Engineer: The site on this histidine kinase from Phyllobacterium is a long strip of greasy helical side chains, bordered by charged and polar ones. A binder has to cover the greasy part without leaving polar groups buried and unpaired. Here are the target and a 94-residue minibinder.

Target: MSNQSAKLLDAGNMLREVTHLVEVLSMATSDIDNERQQNALQSICNIVDDRIVSINALLDAARNAPAG

Starting binder: SGEDELERLDAAIKVQAQFLHLIAPFVAFAITTAREKVDEAIDVAFKALDDMEKAAKTGDPDDLEDAREQMLEDIREVLGDDLYEEFMRQYEES

Backbone model:
């Protein structure tokens, strides 16, 4: 039990780090003059953010699932 | 069983988190250190996100690990050996 809870906690910690890394990427893109590159980079950030939301929903479902 | 499903879910989520954890630093490294490779880095990031999404749908963490390893190979191809070693050194220290 504690081992599985620790694994789910680790994934959550990693996802919080990804959120911070996406913020860093977004700041780095502010120096890009090329509009095509900026739009693509923003799309990457948006896709990563969307995946984080989806994965957090899976984590929430796993934490709330009835024990068998 | 419910325990087997939780273990598969945990493994799949962890690999996906590791996968996402790599993309942003790689693209940021290209922007800051290898500006001429930014277009290729963008292509790798989109391909990797697509590969991750497809692998996640199978529910098999091994498919996600395979996609992650392919992304590392793609990163190495874009950066070349010297910049790849520099990126990985910085990434592992952060």
């Amino acid at each position: 039990m504690s081992n599985q809870s620790a694994k789910l906690l680790d994934a959550g910690n990693m996802l919080r780090e990804v959120t911070h890394l996406v913020e860093v990427l977004s700041m780095a893109t502010s120096d890009i003059d090329n509009e095509r590159q900026q739009n693509a980079l923003q799309s990457i950030c948006n896709i990563v953010d969307d995946r984080i939301v989806s994965i957090n929903a899976l984590l929430d479902a796993a934490r709330n699932a009835p024990a068998g | 069983s419910g325990e087997d499903e939780l273990e598969r879910l945990d493994a799949a989520i962890k690999v996906q988190a590791q996968f996402l954890h790599l993309i942003a630093p790689f693209v940021a490294f290209a922007i800051t250190t290898a500006r001429e490779k930014v277009d290729e880095a963008i292509d790798v990031a989109f391909k990797a996100l697509d590969d991750m999404e497809k692998a996640a749908k199978t529910g098999d963490p091994d498919d996600l690990e395979d996609a992650r390893e392919q992304m590392l190979e793609d990163i190495r191809e874009v950066l070349g050996d010297d910049l790849y070693e520099e990126f990985m050194r910085q990434y592992e220290e952060s």

Analyst: Everything I say about structures and binding comes from computed predictions, not measurements. Each design edits the binder and is compared with the parent, the best design so far. An edit carries forward only when I name a new parent.

Engineer: Binder E7, in the first helix, has no steady contact with the target. Would E7D strengthen the binder's grip?

Analyst: No, predicted binding stays roughly where it was. D7 forms a salt bridge with target K7, but an exposed ion pair competes with water, which may be why it adds so little.

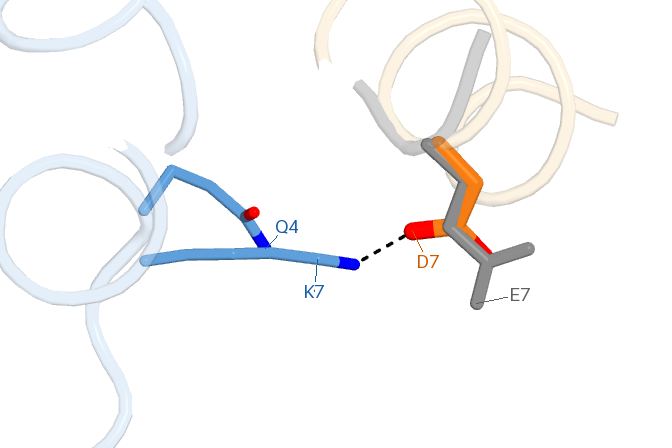
E7D near target Q4 and K7, with the old side chain gray, the new one orange and target residues blue. Each close-up shows one of several predicted models, with close polar atoms joined by dashes; the text follows the consensus of the predictions, so the two can differ.

Engineer: In the second helix, binder V38 only grazes target Q37. Should I expect V38R to boost binding?

Analyst: Yes, a boost is predicted, and this design becomes the parent. R38 hydrogen-bonds to target Q37 and rests against Q37 and L41. Arginine probably suits this border because its long carbon stem reaches a greasy residue while its tip meets a polar one. Contacts also shift along the binder's first helix.

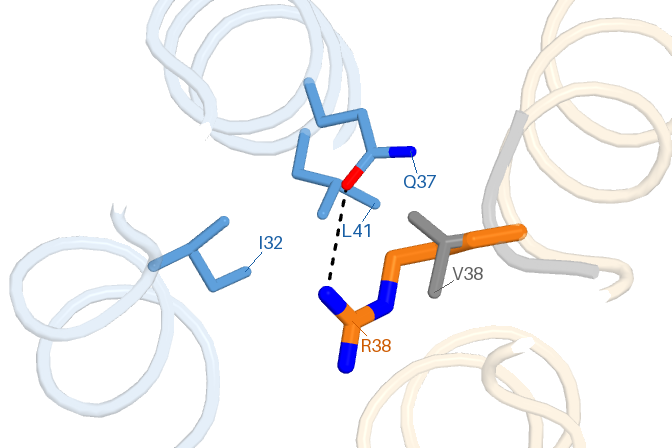
V38R with target I32, Q37 and L41.

Engineer: Binder F46 lies across target A40, S43, I44 and I47. Following F46I, how does binding compare with the parent's?

Analyst: It is predicted to be worse. I46 keeps only target I44. Isoleucine is still hydrophobic, but it apparently lacks the reach and breadth that let the ring cover neighbouring turns of the target helix.

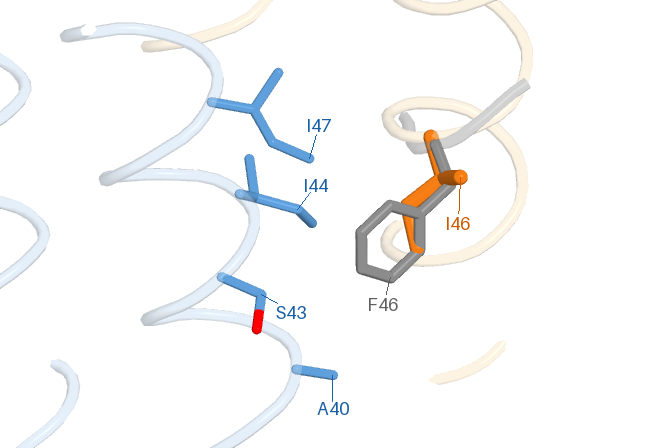
F46I with target A40, S43, I44 and I47.

Engineer: Binder H21 touches target M14 and V18 and hydrogen-bonds to E17. Does H21G bring about stronger binding?

Analyst: No, modelled binding matches the parent's. G21 merely brushes target V18, while the binder's first helix gains some contacts and loses others. Either the histidine contributes little or those shifts make up for it.

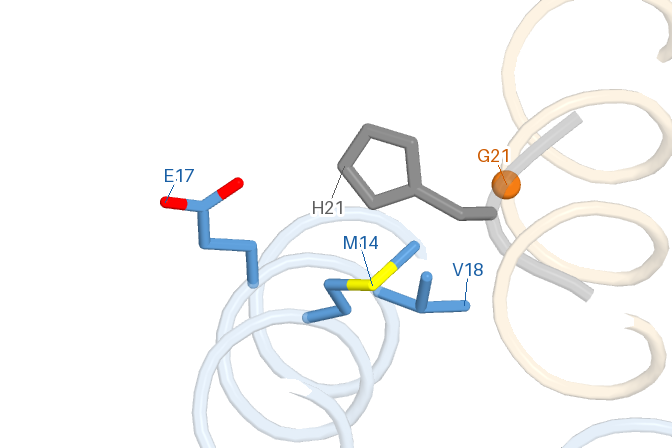
H21G with target M14, E17 and V18.

Engineer: Binder D39 makes a salt bridge with target R36 and a hydrogen bond to Q37. In your view, does D39E push affinity up or down?

Analyst: Down, in the prediction. E39 keeps both interactions and also leans on target Q37, with a mix of gains and losses elsewhere. The contacts don't explain the decline.

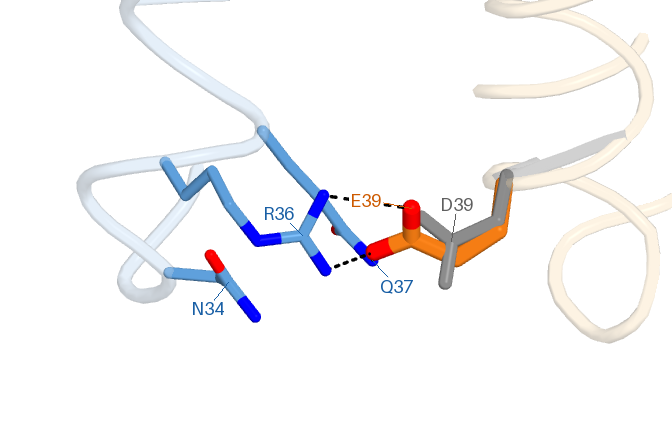
D39E with target N34, R36 and Q37.

Engineer: Back to binder F46, whose ring covers target A40, S43, I44 and I47. Would F46E strengthen the grip?

Analyst: No, it weakens the predicted grip. E46 touches only target I44, and binder R38 loses its hydrogen bond to target Q37. As with isoleucine, lost coverage is the likely cause, and a charge on this greasy patch may add to the cost.

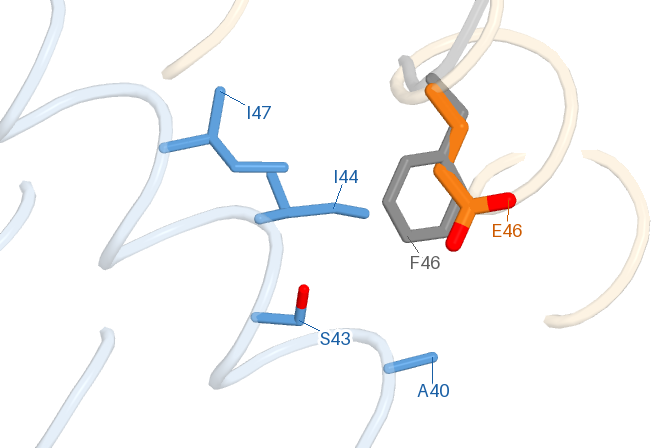
F46E with target A40, S43, I44 and I47.

Engineer: H21F replaces the binder histidine that meets target M14, E17 and V18 with a nonpolar ring. Should I expect a boost?

Analyst: No, expect no change. F21 sits against the same residues without the hydrogen bond. Since glycine, histidine and phenylalanine fare alike, this side chain seems to matter little.

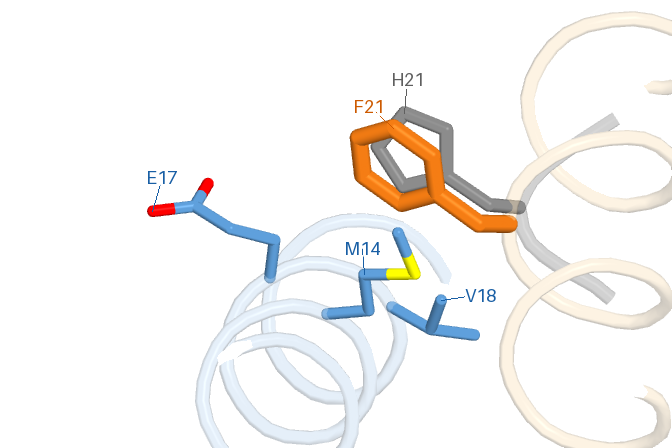
H21F with target M14, E17 and V18.

Engineer: Binder L49, in the second helix, nestles against target I47 and V48. After L49N, how does the design compare with the parent?

Analyst: It is predicted to bind far worse. N49 keeps target I47 and hydrogen-bonds to R51, but loses V48, and binder Q16 gives up its own bond to target R51. Asparagine is near leucine in size, so the likely problem is a polar amide shedding water to sit on a hydrophobic surface.

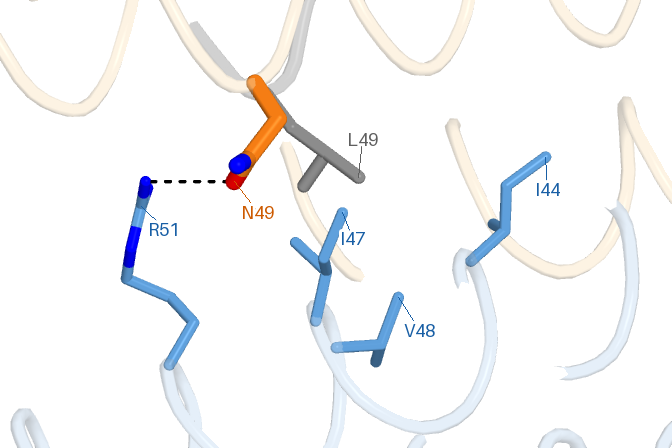
L49N with target I44, I47, V48 and R51.

Engineer: A turn away, binder A45 touches target I44. Does A45F give stronger binding than the parent has?

Analyst: No, computed binding is about equal. F45 spreads over target I44, I47 and V48, but other contacts go, including binder V27 with target L25 and binder F46 with target A40. Making room for the ring may cancel what it gains.

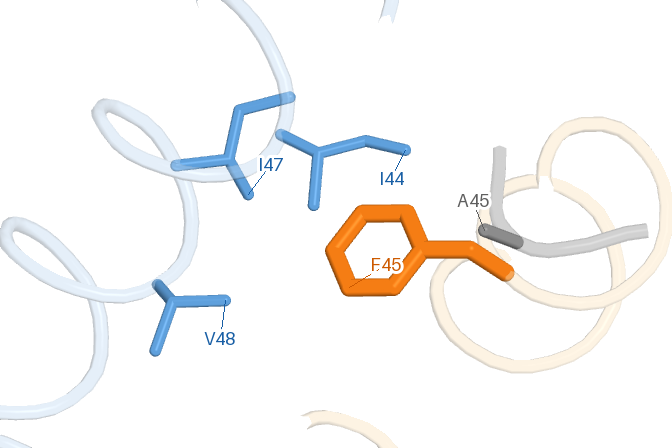
A45F with target I44, I47 and V48.

Engineer: Binder R38 lies along target Q37 and L41, with a hydrogen bond to Q37. Which way do you think R38N moves affinity?

Analyst: Down, and the predicted drop is large. N38 still touches and hydrogen-bonds to target Q37 but no longer reaches L41. Valine misses L41 too, which suggests that arginine's length, or possibly its charge, matters more than the hydrogen bond.

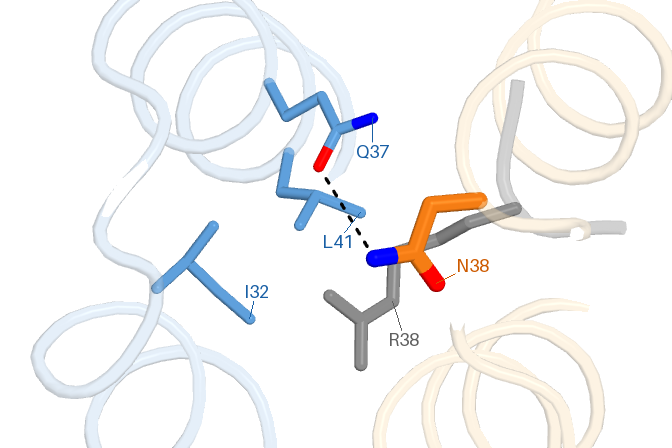
R38N with target I32, Q37 and L41.

Engineer: Binder P25 sits within the first helix, against target L21. Would P25I tighten the binder's hold?

Analyst: Yes, it strengthens predicted binding, so the new parent carries V38R and P25I. I25 has the same partner, target L21, while contacts rearrange toward the start of the binder's helix. The gain may lie in the backbone, since proline lacks the amide hydrogen that a regular helix uses.

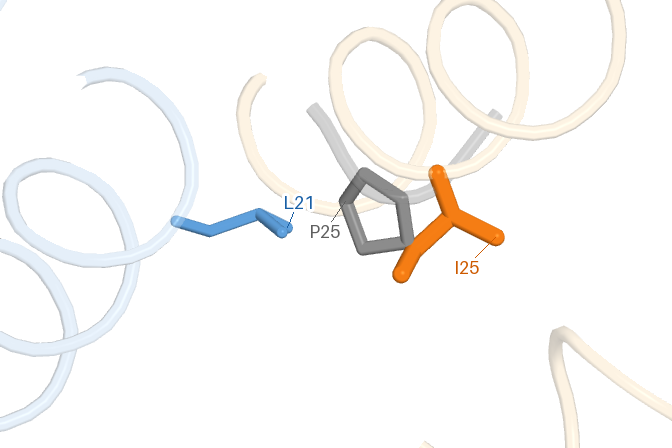
P25I with target L21.

Engineer: Binder E53 rests on target R51 and forms a salt bridge with it. Should I expect the charge reversal E53K to improve binding?

Analyst: No, expect about the same. K53 has no lasting target contact, but binder Q16 picks up a hydrogen bond to target R51, and binder F46 gains target S43. The bridge may be worth little, or these contacts may replace it.

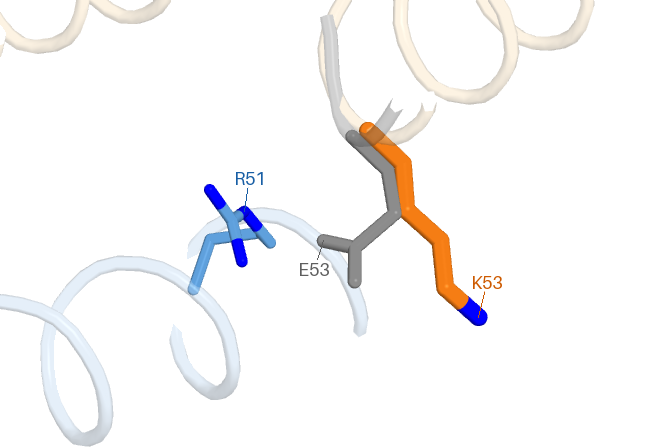
E53K with target R51.

Engineer: Early in the first helix, binder D10 touches target L8. Following D10A, how does binding compare?

Analyst: It is predicted to be better, and D10A joins V38R and P25I in the new parent. A10 fits against target Q4, K7 and L8, and binder I13 regains target L8 and L58, though binder L6 loses contacts. A small, helix-favoring side chain plausibly sits beside leucine more easily than a carboxylate does.

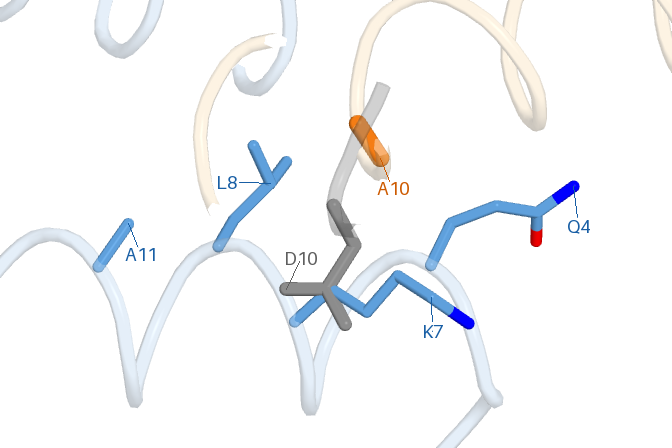
D10A with target Q4, K7, L8 and A11.

Engineer: Binder I13 sits among target L8, L58 and L59. Does I13N bring about stronger binding?

Analyst: No, modelled binding weakens. N13 touches target I55 and L59 but loses L8 and L58, and binder L20 comes away from target I52 and I55. A cluster of leucine side chains offers an amide no hydrogen bonds, which probably accounts for the loss.

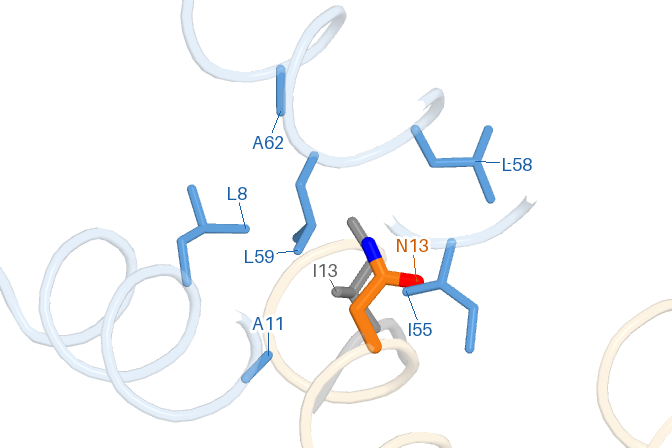
I13N with target L8, I55, L58 and L59.

Engineer: Binder L9 contacts target A62 at the end of the site. I'd welcome your opinion on whether L9K sends affinity up or down.

Analyst: Neither direction, it seems from the prediction. K9 makes no steady contact with the target, so that peripheral touch on alanine looks dispensable.

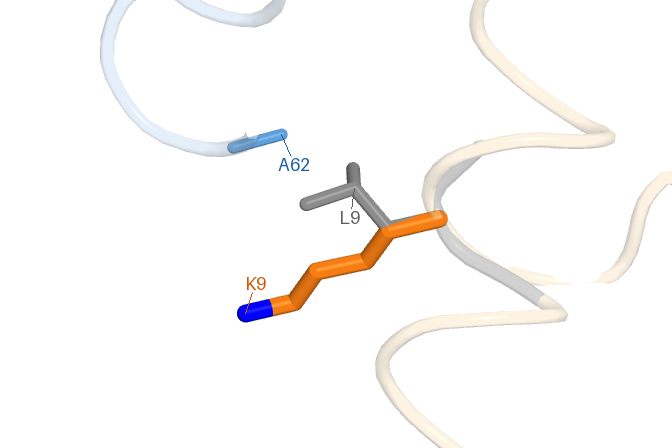
L9K with target A62.

Engineer: Take binder I13 again, against target L8, L58 and L59. Would I13W strengthen the grip?

Analyst: No, the computed grip stays about level. W13 keeps those leucines and adds target I55 and A62, while binder L20 loses target I52 and I55. Taken with asparagine, this suggests that the position needs hydrophobic character but gains nothing overall from extra bulk.

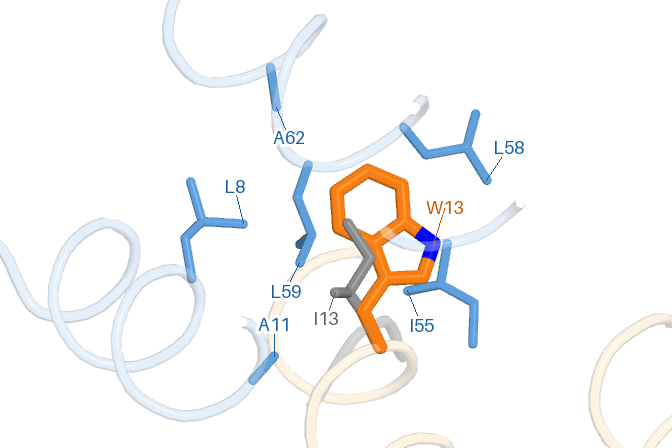
I13W with target L8, I55, L58, L59 and A62.

Engineer: Binder Q16, a turn further along, leans on target I55. Is Q16Y likely to boost binding?

Analyst: No, expect no change. Y16 reaches target R51 as well as I55, but among other shifts, binder L20 loses target V48 and I55. The ring appears to trade contacts with its neighbour.

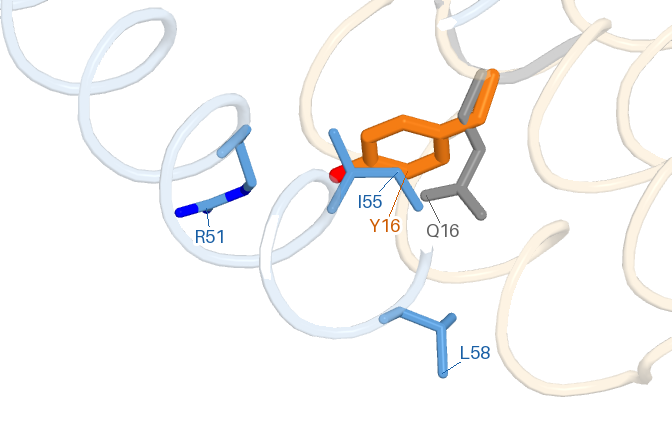
Q16Y with target R51, I55 and L58.

Engineer: Binder I25 rests against target L21. With I25L, how does the design compare with the parent?

Analyst: It is predicted to bind comparably. The leucine also meets target L21. That fits the idea that replacing proline matters more than the exact shape of the aliphatic side chain.

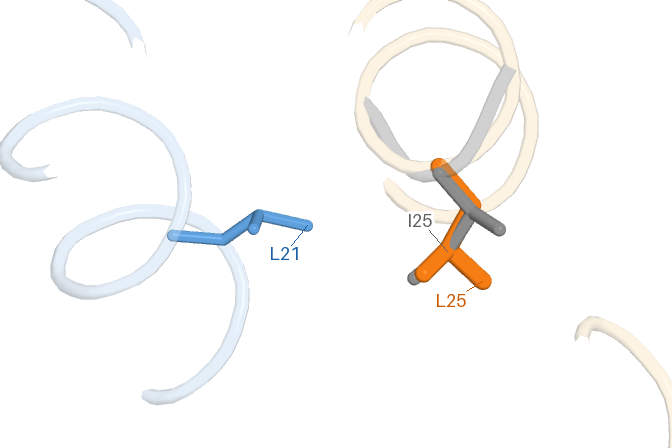
I25L with target L21.

Engineer: Which design is best overall?

Analyst: The one carrying D10A, P25I and V38R, which is predicted to bind far better than the starting binder, with a confidently modelled interface.

Its sequence is: SGEDELERLAAAIKVQAQFLHLIAIFVAFAITTAREKRDEAIDVAFKALDDMEKAAKTGDPDDLEDAREQMLEDIREVLGDDLYEEFMRQYEES

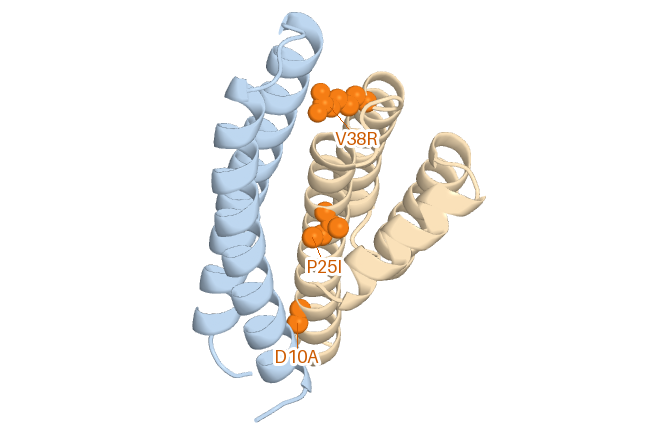
The whole final complex, with the target pale blue, the binder pale orange and the side chains changed by D10A, P25I and V38R as orange spheres.

Engineer: So what does this target want from a binder?

Analyst: The predictions favor two helices that lay hydrophobic side chains along the greasy strip. Binder position 49 prefers leucine against target I47 and V48. Binder position 46 prefers a broad phenylalanine ring over target A40, I44 and I47. Binder position 13 takes isoleucine or tryptophan among target L8, L58 and L59.

Around that core, they favor a small alanine at binder position 10, and isoleucine or leucine in place of proline at 25. Near target Q37, the binder does best with a long arginine at 38 and with aspartate rather than glutamate at 39.

They argue against polar residues at binder positions 13, 46 and 49, and against shorter side chains at 38 or 46. Binder positions 7, 9, 21 and 53 tolerate the edits tried, and larger rings at 13, 16 and 45 bring no net gain. An added salt bridge or hydrogen bond does not by itself promise stronger predicted binding, so keep the hydrophobic coverage intact first.